# Design review: a minibinder for a Spirochaetales stress responsive protein

The target was a stress responsive protein from Spirochaetales, or possibly one domain of it. The site combined a largely helical stretch with neighbouring strands and loops.

Target sequence: MISHNVFFELKNDSEEAVSKLISECHKYLKPIEGIIYFIAGSMHEEHDRDVNVRDYHVATHVTFRNQEAHDKYQIHPLHNEFAERNKDNWKSVRVFDWLPDYNC

Starting minibinder, 79 residues: SKERELSMSEAKEVLAKARAFQKELRKRGINASLVGDIFVVSENMTEKQKKDKLELAKKFGMEPMPGEEKFVRLPFKKN

Predicted starting complex, target first:
């Protein structure tokens, strides 16, 4: 099992732009086969302690069953279209991949 | 009809080259994040970093995007 998390910092960070990117995540990424769990959303503005990372606007979380599902997602035409459509508004992108301790 | 997808063998080879490219960029102080077939590269690169990025892209078969120094495309094009 692989947890894939992406944090997008936007050049235009208006509520409209944030909402649009989240909508694009649901339209282009969520339908990709092999995803166990998908969620996308905005930074929680009310959590503003010093330890909170706040220099991003949209986050995605994708859980894959295995490496093969992740690799298929990584090269999927919908994923490529998502990137091509949205890349011009990305100021920075940070990716956190980790292995859930899967003990169910 | 469906668009052609890469085989798993082809995908592994492309991703391995992309990982190697990313590691070499990191050695030059250049951060890159992959989303789909596009690396989003650090803004505000020095001229040396820009030159190194282009040389490394050629070495690993990545495709610089004309007029867009922030992006480098993976070679998902056929065989």
């Amino acid at each position: 099992m692989i947890s894939h998390n992406v944090f997008f910092e936007l050049k235009n960070d208006s509520e409209e732009a944030v909402s649009k990117l989240i909508s694009e995540c649901h339209k282009y990424l969520k339908p990709i086969e092999g995803i166990i769990y998908f969620i996308a959303g905005s930074m929680h503005e009310e959590h503003d302690r010093d330890v909170n990372v706040r220099d991003y606007h949209v986050a995605t979380h994708v859980t894959f069953r295995n490496q093969e599902a992740h690799d298929k997602y990584q090269i999927h035409p919908l994923h490529n279209e998502f990137a091509e459509r949205n890349k011009d508004n990305w100021k920075s992108v940070r990716v956190f991949d980790w292995l859930p301790d899967y003990n169910c | 009809s469906k668009e052609r997808e890469l085989s798993m063998s082809e995908a592994k080879e492309v991703l391995a080259k992309a990982r190697a490219f990313q590691k070499e960029l990191r050695k030059r102080g250049i951060n890159a994040s992959l989303v789909g077939d596009i690396f989003v590269v650090s803004e505000n690169m020095t001229e040396k970093q820009k030159k190194d990025k282009l040389e490394l892209a050629k070495k690993f078969g990545m495709e610089p995007m004309p007029g867009e120094e922030k992006f480098v495309r993976l070679p998902f094009k056929k065989n």

All structures and binding outcomes here were computed by a model, and none was measured experimentally. Each candidate added mutations to the parent sequence, the best binder up to that point, and was compared with it.

## The target's helical face and its margins

The first candidate combined I to A at position 38 with F to V at position 76. Binder I38, on the second strand, had rested against target A83 and K87, and binder F76 against target N80. Introducing the pair greatly decreased predicted affinity. The model could not place the binder reliably. Alanine may have left a gap where isoleucine had been, though the mutations were not separated.

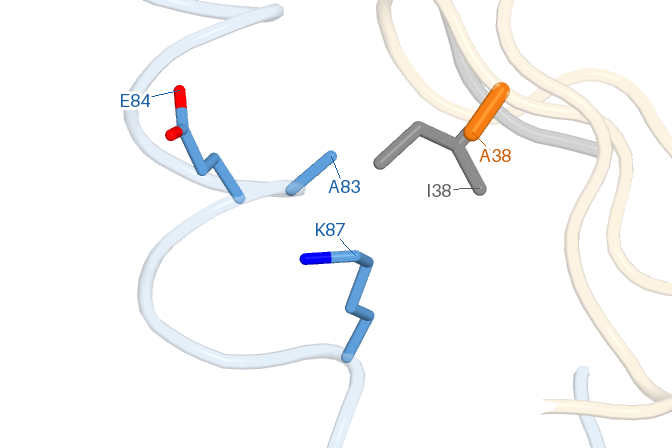
I to A at position 38 near target A83, E84 and K87, with the old side chain gray, the new one orange and target residues blue. The close-ups each come from a single predicted structure, whose polar contacts are dashed; a bond that most other predictions lack is treated as absent in the text.

Next came D to N at position 37 and E to L at position 68. Binder D37 had contacted target N80, including through a backbone hydrogen bond, and binder E68 had formed a salt bridge with target K87. Judged against the parent sequence, predicted binding was greatly diminished. Binder N37 added a hydrogen bond to target E84, but the salt bridge disappeared and binder S33 released target V93, suggesting a disturbance beyond the mutated loops.

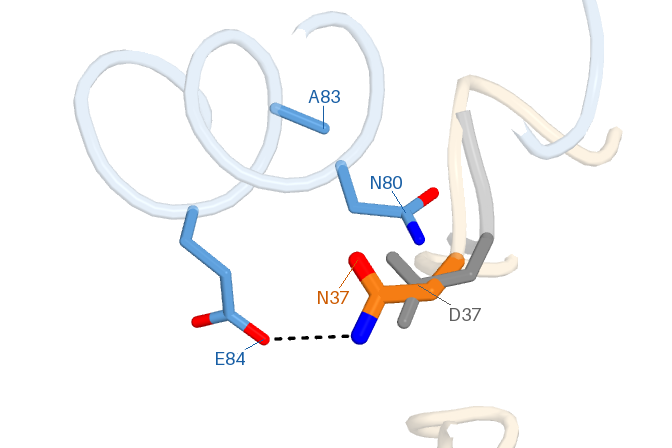
D to N at position 37 near target N80, A83 and E84.

L to F at position 6 was paired with F to Y at position 60. Binder L6 had touched target I75, while binder F60 had no consistent contact. Per the model, binding moved neither up nor down. The new phenylalanine only grazed target I75 and the tyrosine stayed clear, so both positions seemed peripheral.

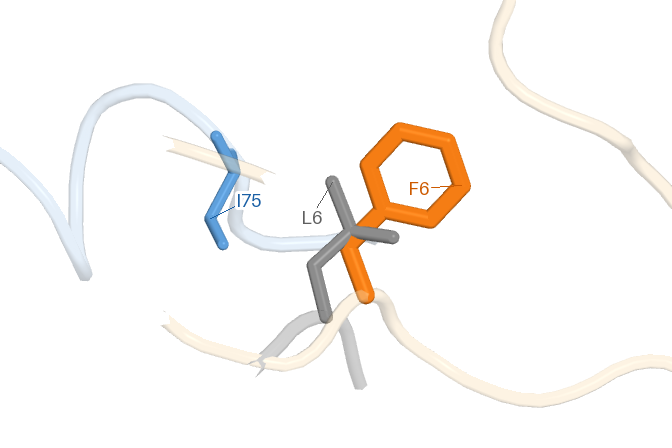
L to F at position 6 near target I75.

Another candidate carried E to D at position 43 and F to V at position 76. Binder E43 had brushed target K11 and K91, and binder F76 had lain against target N80. This variant behaved as an improved binder in the model and became the parent sequence. Both new residues made only faint contact, while binder E3 gained a hydrogen bond to target N80 and binder E5 reached target P77. Shorter side chains may have let the binder settle differently. The result also pointed to position 38 as the first candidate's problem.

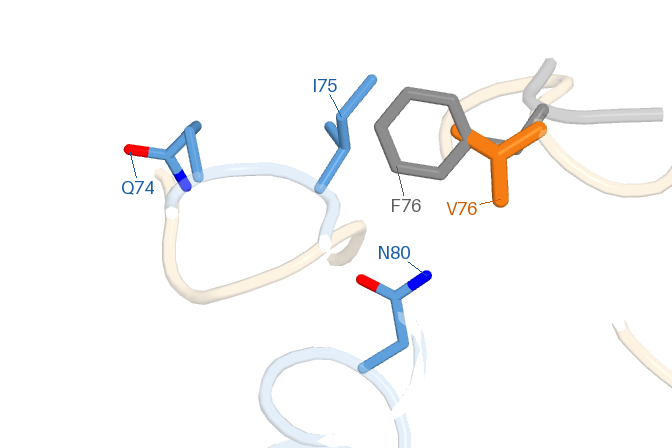
F to V at position 76 near target Q74, I75 and N80.

E to Q at position 5 came with K to L at position 70. Binder E5 had sat near target E33 and P77 and formed a salt bridge with target K72, while binder K70 had hydrogen-bonded to the backbone of target W90 and K91. These mutations sharply lowered predicted affinity. Binder Q5 hydrogen-bonded to target E33, but leucine could not replace the lysine's bonds, and binder G36 lost its backbone bonds to target Q74 and H79. Those losses probably outweighed the gain.

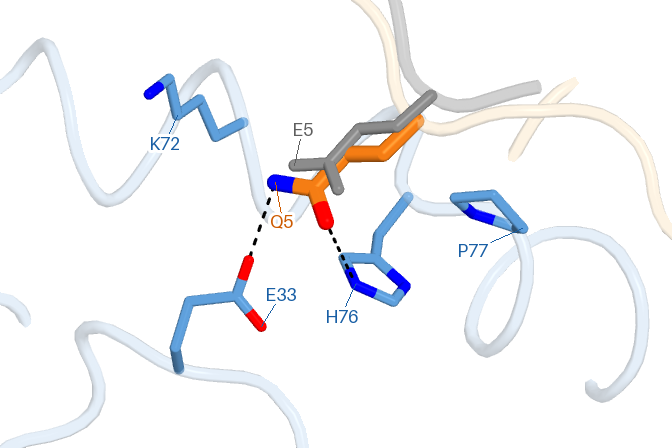
E to Q at position 5 near target E33, K72, H76 and P77.

I to S at position 38 was tried with D to I at position 43. Binder I38 had covered target A83 and K87, whereas binder D43 had only skimmed target K91. Against the parent sequence, modelled binding was far weaker, and no dependable arrangement emerged. Small, polar serine was plausibly a poor partner for the alanine methyl and the lysine's hydrocarbon stem, though position 43 could have contributed.

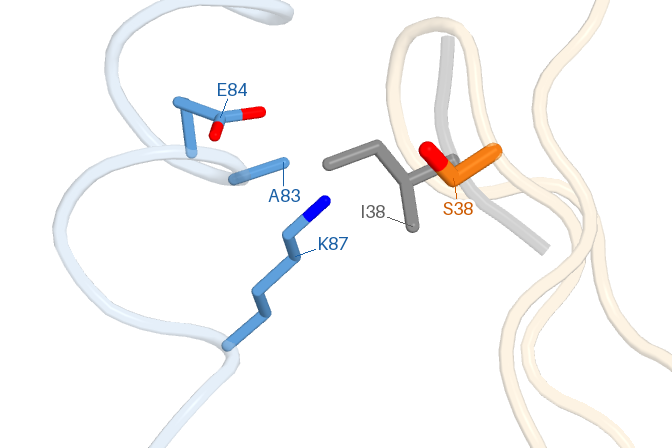
I to S at position 38 near target A83, E84 and K87.

The next mutations were R to L at position 4 and M to Q at position 65. Binder R4 had grazed target P77, and binder M65 had leaned on target K87. Predicted binding moved downward. Neither replacement held a contact, and binder E3 lost its bond to target N80. Methionine may have suited the lysine's stem better than polar glutamine did.

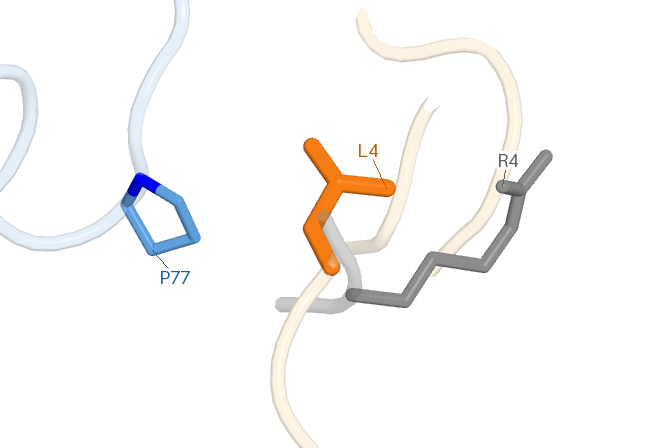
R to L at position 4 near target P77.

E to N at position 5 accompanied I to W at position 38, replacing the binder's contacts with target K72 and P77 and with target A83 and K87, respectively. The variant behaved as a severely compromised binder in the model. Binder N5 disengaged, W38 lay against target E84 and K87 but not A83, and binder M65 left target K87. Tryptophan may have been too bulky, although the change at position 5 clouded that reading.

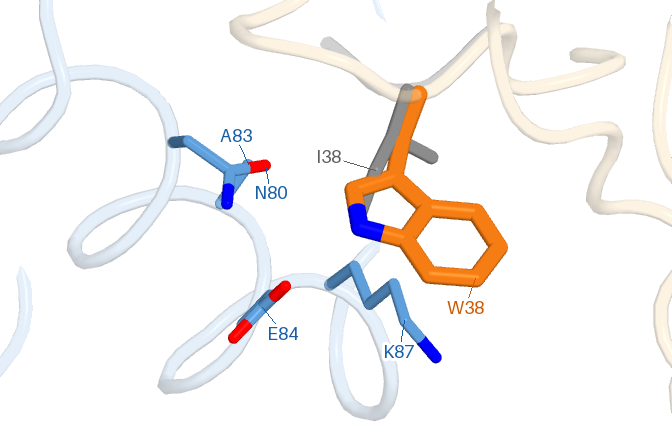
I to W at position 38 near target N80, A83, E84 and K87.

## The patch around target W90

R to A at position 4 was combined with V to I at position 35. Binder R4 had scarcely reached target P77, while V35, on the first strand, had nestled against target F82, A83 and W90. Introducing these greatly decreased predicted affinity. Binder A4 made no lasting contact, and I35 touched target W90 and V93 but left F82 and A83. The hydrophobic pocket may have lacked room for an extra carbon, though this loss, like the earlier one involving position 4, also cost binder E3 its bond to target N80.

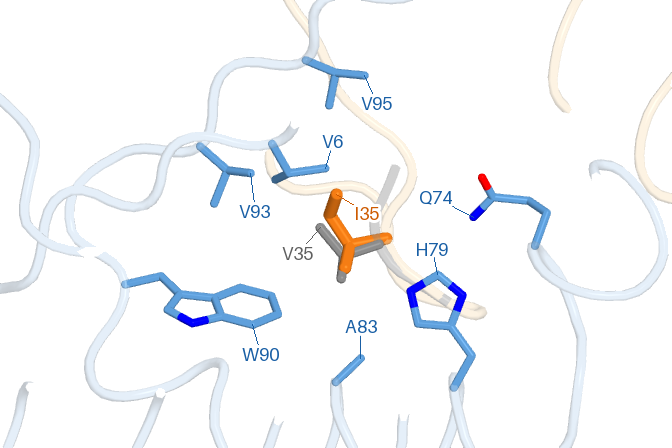
V to I at position 35 near target V6, A83, W90 and V93.

Then came M to A at position 8 and V to M at position 40. Binder M8 had spanned target E68, D71 and K72, and binder V40 had met target W90 and V93. Compared with the parent sequence, predicted binding was diminished. Binder A8 lost target D71, while M40 traded target V93 for K91 and S92. Binder V35 also left target F82 and G36 lost its bond to target Q74, suggesting a less snug central fit.

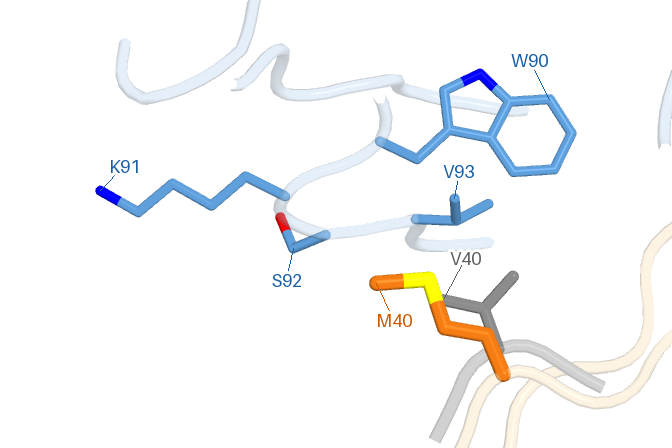
V to M at position 40 near target W90, K91, S92 and V93.

## The binder's first helix and central loop

A to I at position 11 was paired with F to L at position 71. Binder A11, in the first helix, had touched target I75, and binder F71 had touched target K87. Per the model, binding moved upward, and this candidate became the parent sequence. Binder I11 reached target D71, K72 and I75, while binder L71 kept the lysine contact. Binder V14 also met target I75, although some contacts near the binder's N-terminus faded. Isoleucine probably filled space between the helices, but its contribution was not isolated.

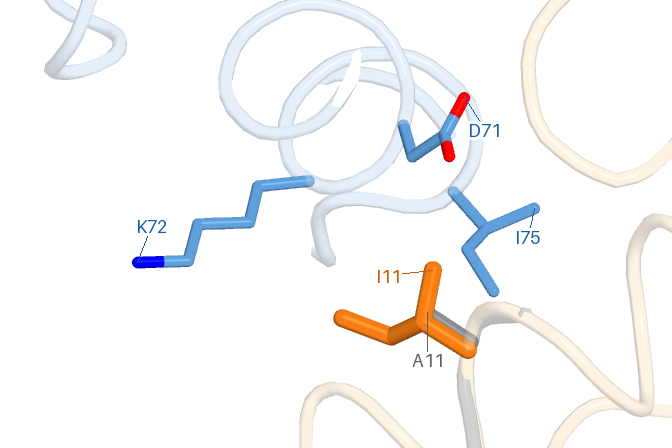
A to I at position 11 near target D71, K72 and I75.

M to R at position 8 came with L to M at position 15. Binder M8 had contacted target E68 and K72, and binder L15 had contacted target D71 and Q74. The variant was predicted to be equivalent to the parent sequence. Binder M15 kept leucine's partners, and binder R8 and R19 formed salt bridges with target E68 and D71, respectively. Such charge pairs may gain little when competing with water.

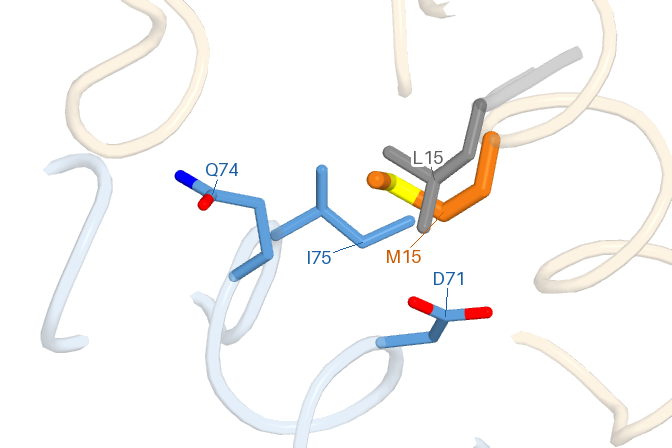
L to M at position 15 near target D71, Q74 and I75.

L to Y at position 15 was tried with G to F at position 36. Binder L15 had lain on target D71 and Q74, and the backbone of binder G36 had hydrogen-bonded to target Q74 and H79. The mutations sharply decreased predicted affinity, leaving the binder's placement uncertain. Either ring could have caused crowding, particularly where glycine had allowed a close backbone approach.

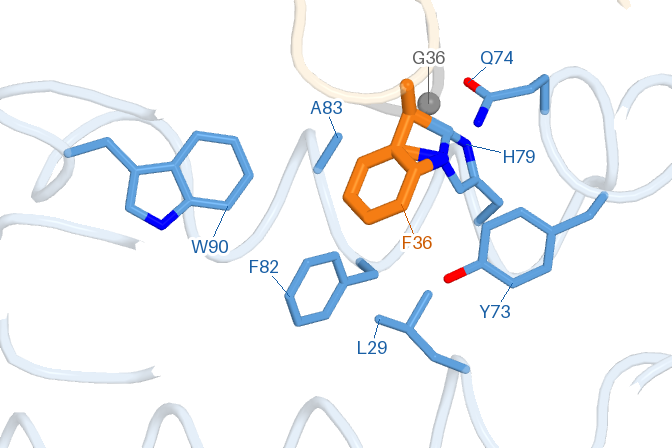
G to F at position 36 near target Y73, Q74, H79 and F82.

Another candidate carried I to W at position 11 and G to S at position 36. Binder I11 had spanned target D71, K72 and I75, and binder G36 had bonded to target Q74 and H79. Judged against the parent sequence, modelled binding was much poorer. Binder W11 retained only target I75, and S36 touched target H79 without the hydrogen bond. Both positions may have had little spare room.

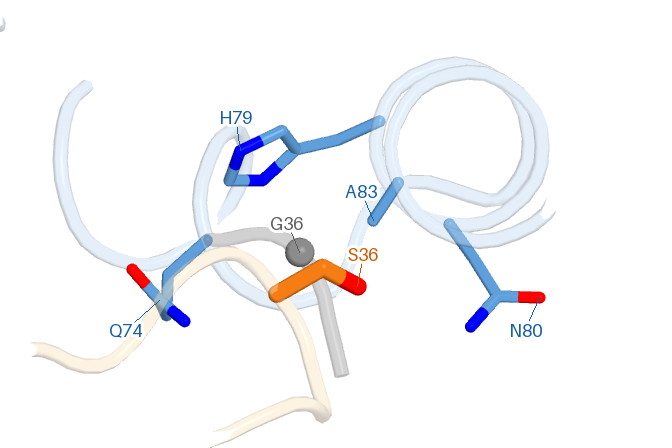
G to S at position 36 near target Q74, H79, N80 and A83.

## The rim and adjoining strands

L to F at position 6 was paired with E to K at position 68. Binder L6 now only brushed target I75, and binder E68 sat near the like-charged target D88. Predicted binding moved neither up nor down. Binder F6 rested on target I75, and K68 formed a salt bridge with target D88 but approached target K87. Attraction and repulsion may have cancelled.

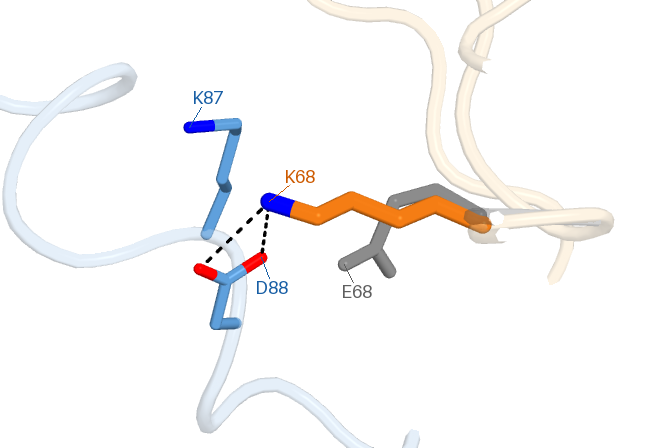
E to K at position 68 near target K87 and D88.

V to A at position 40 came with S to N at position 42. Binder V40 had met target W90 and V93, while binder S42 had touched target S92 and hydrogen-bonded to the backbone of target V93. In the model, this variant matched the parent sequence. Binder A40 made only light contact, and N42 preserved serine's interactions, suggesting that full packing at position 40 was dispensable.

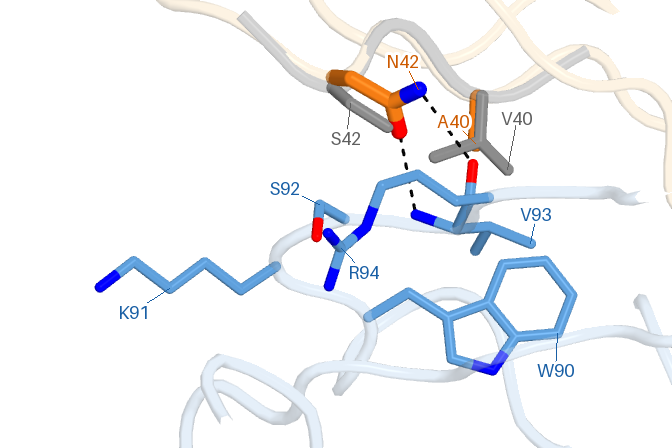
S to N at position 42 and V to A at position 40 near target W90, K91, S92, V93 and R94.

S to D at position 33 was combined with D to W at position 37. Binder S33 had hydrogen-bonded to the backbone of target V93, and binder D37 had engaged target N80. Introducing the pair greatly decreased predicted affinity. Binder W37 added contacts with target I75 and P77, but D33 disengaged and binder V35 left target F82 and V93. Aspartate, normally unable to donate a hydrogen bond, may have loosened the strand, or tryptophan may have displaced it.

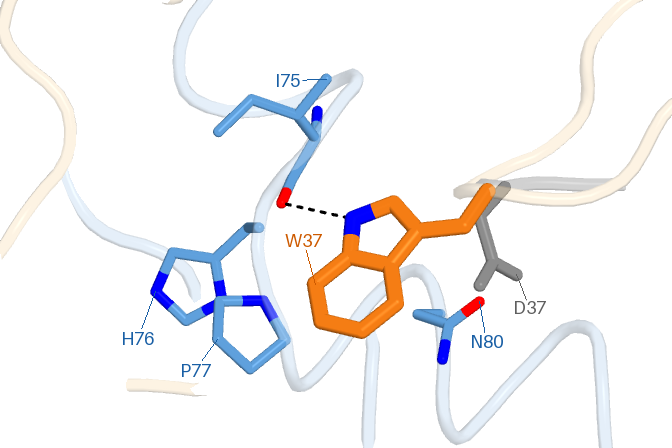
D to W at position 37 near target I75, H76, P77 and N80.

## What the predictions favored

The best design carried A to I at position 11, E to D at position 43, F to L at position 71 and F to V at position 76. It had a confidently modelled interface and was predicted to bind better than the start.

Final sequence: SKERELSMSEIKEVLAKARAFQKELRKRGINASLVGDIFVVSDNMTEKQKKDKLELAKKFGMEPMPGEEKLVRLPVKKN

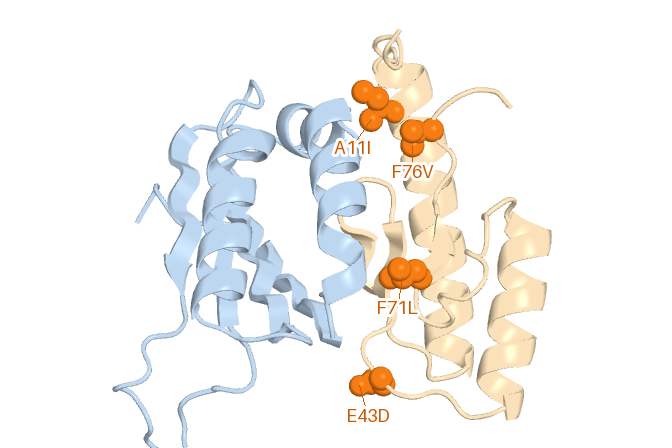
The final complex, with the target pale blue, the binder pale orange and side chains that differ from the start as orange spheres.

Because mutations came in pairs, preferences at individual positions remained inferences. The predictions favored keeping the binder's central segment: S33 to bond with the backbone of target V93, compact V35 against target F82 and W90, G36 for backbone bonds to target Q74 and H79, D37 beside target N80, and I38 over target A83 and K87.

Around that core, they favored medium-sized hydrophobic side chains: isoleucine at binder position 11 against target D71, K72 and I75, leucine or methionine at 15, and M65 and L71 against target K87. Binder position 42 accepted either serine or asparagine, and position 40 tolerated alanine. Added salt bridges at the rim brought no predicted gain. The changes to avoid were large aromatics at binder positions 11, 15 and 36 to 38, shrinking I38, and anything that pulled the first strand away from the target's hydrophobic patch.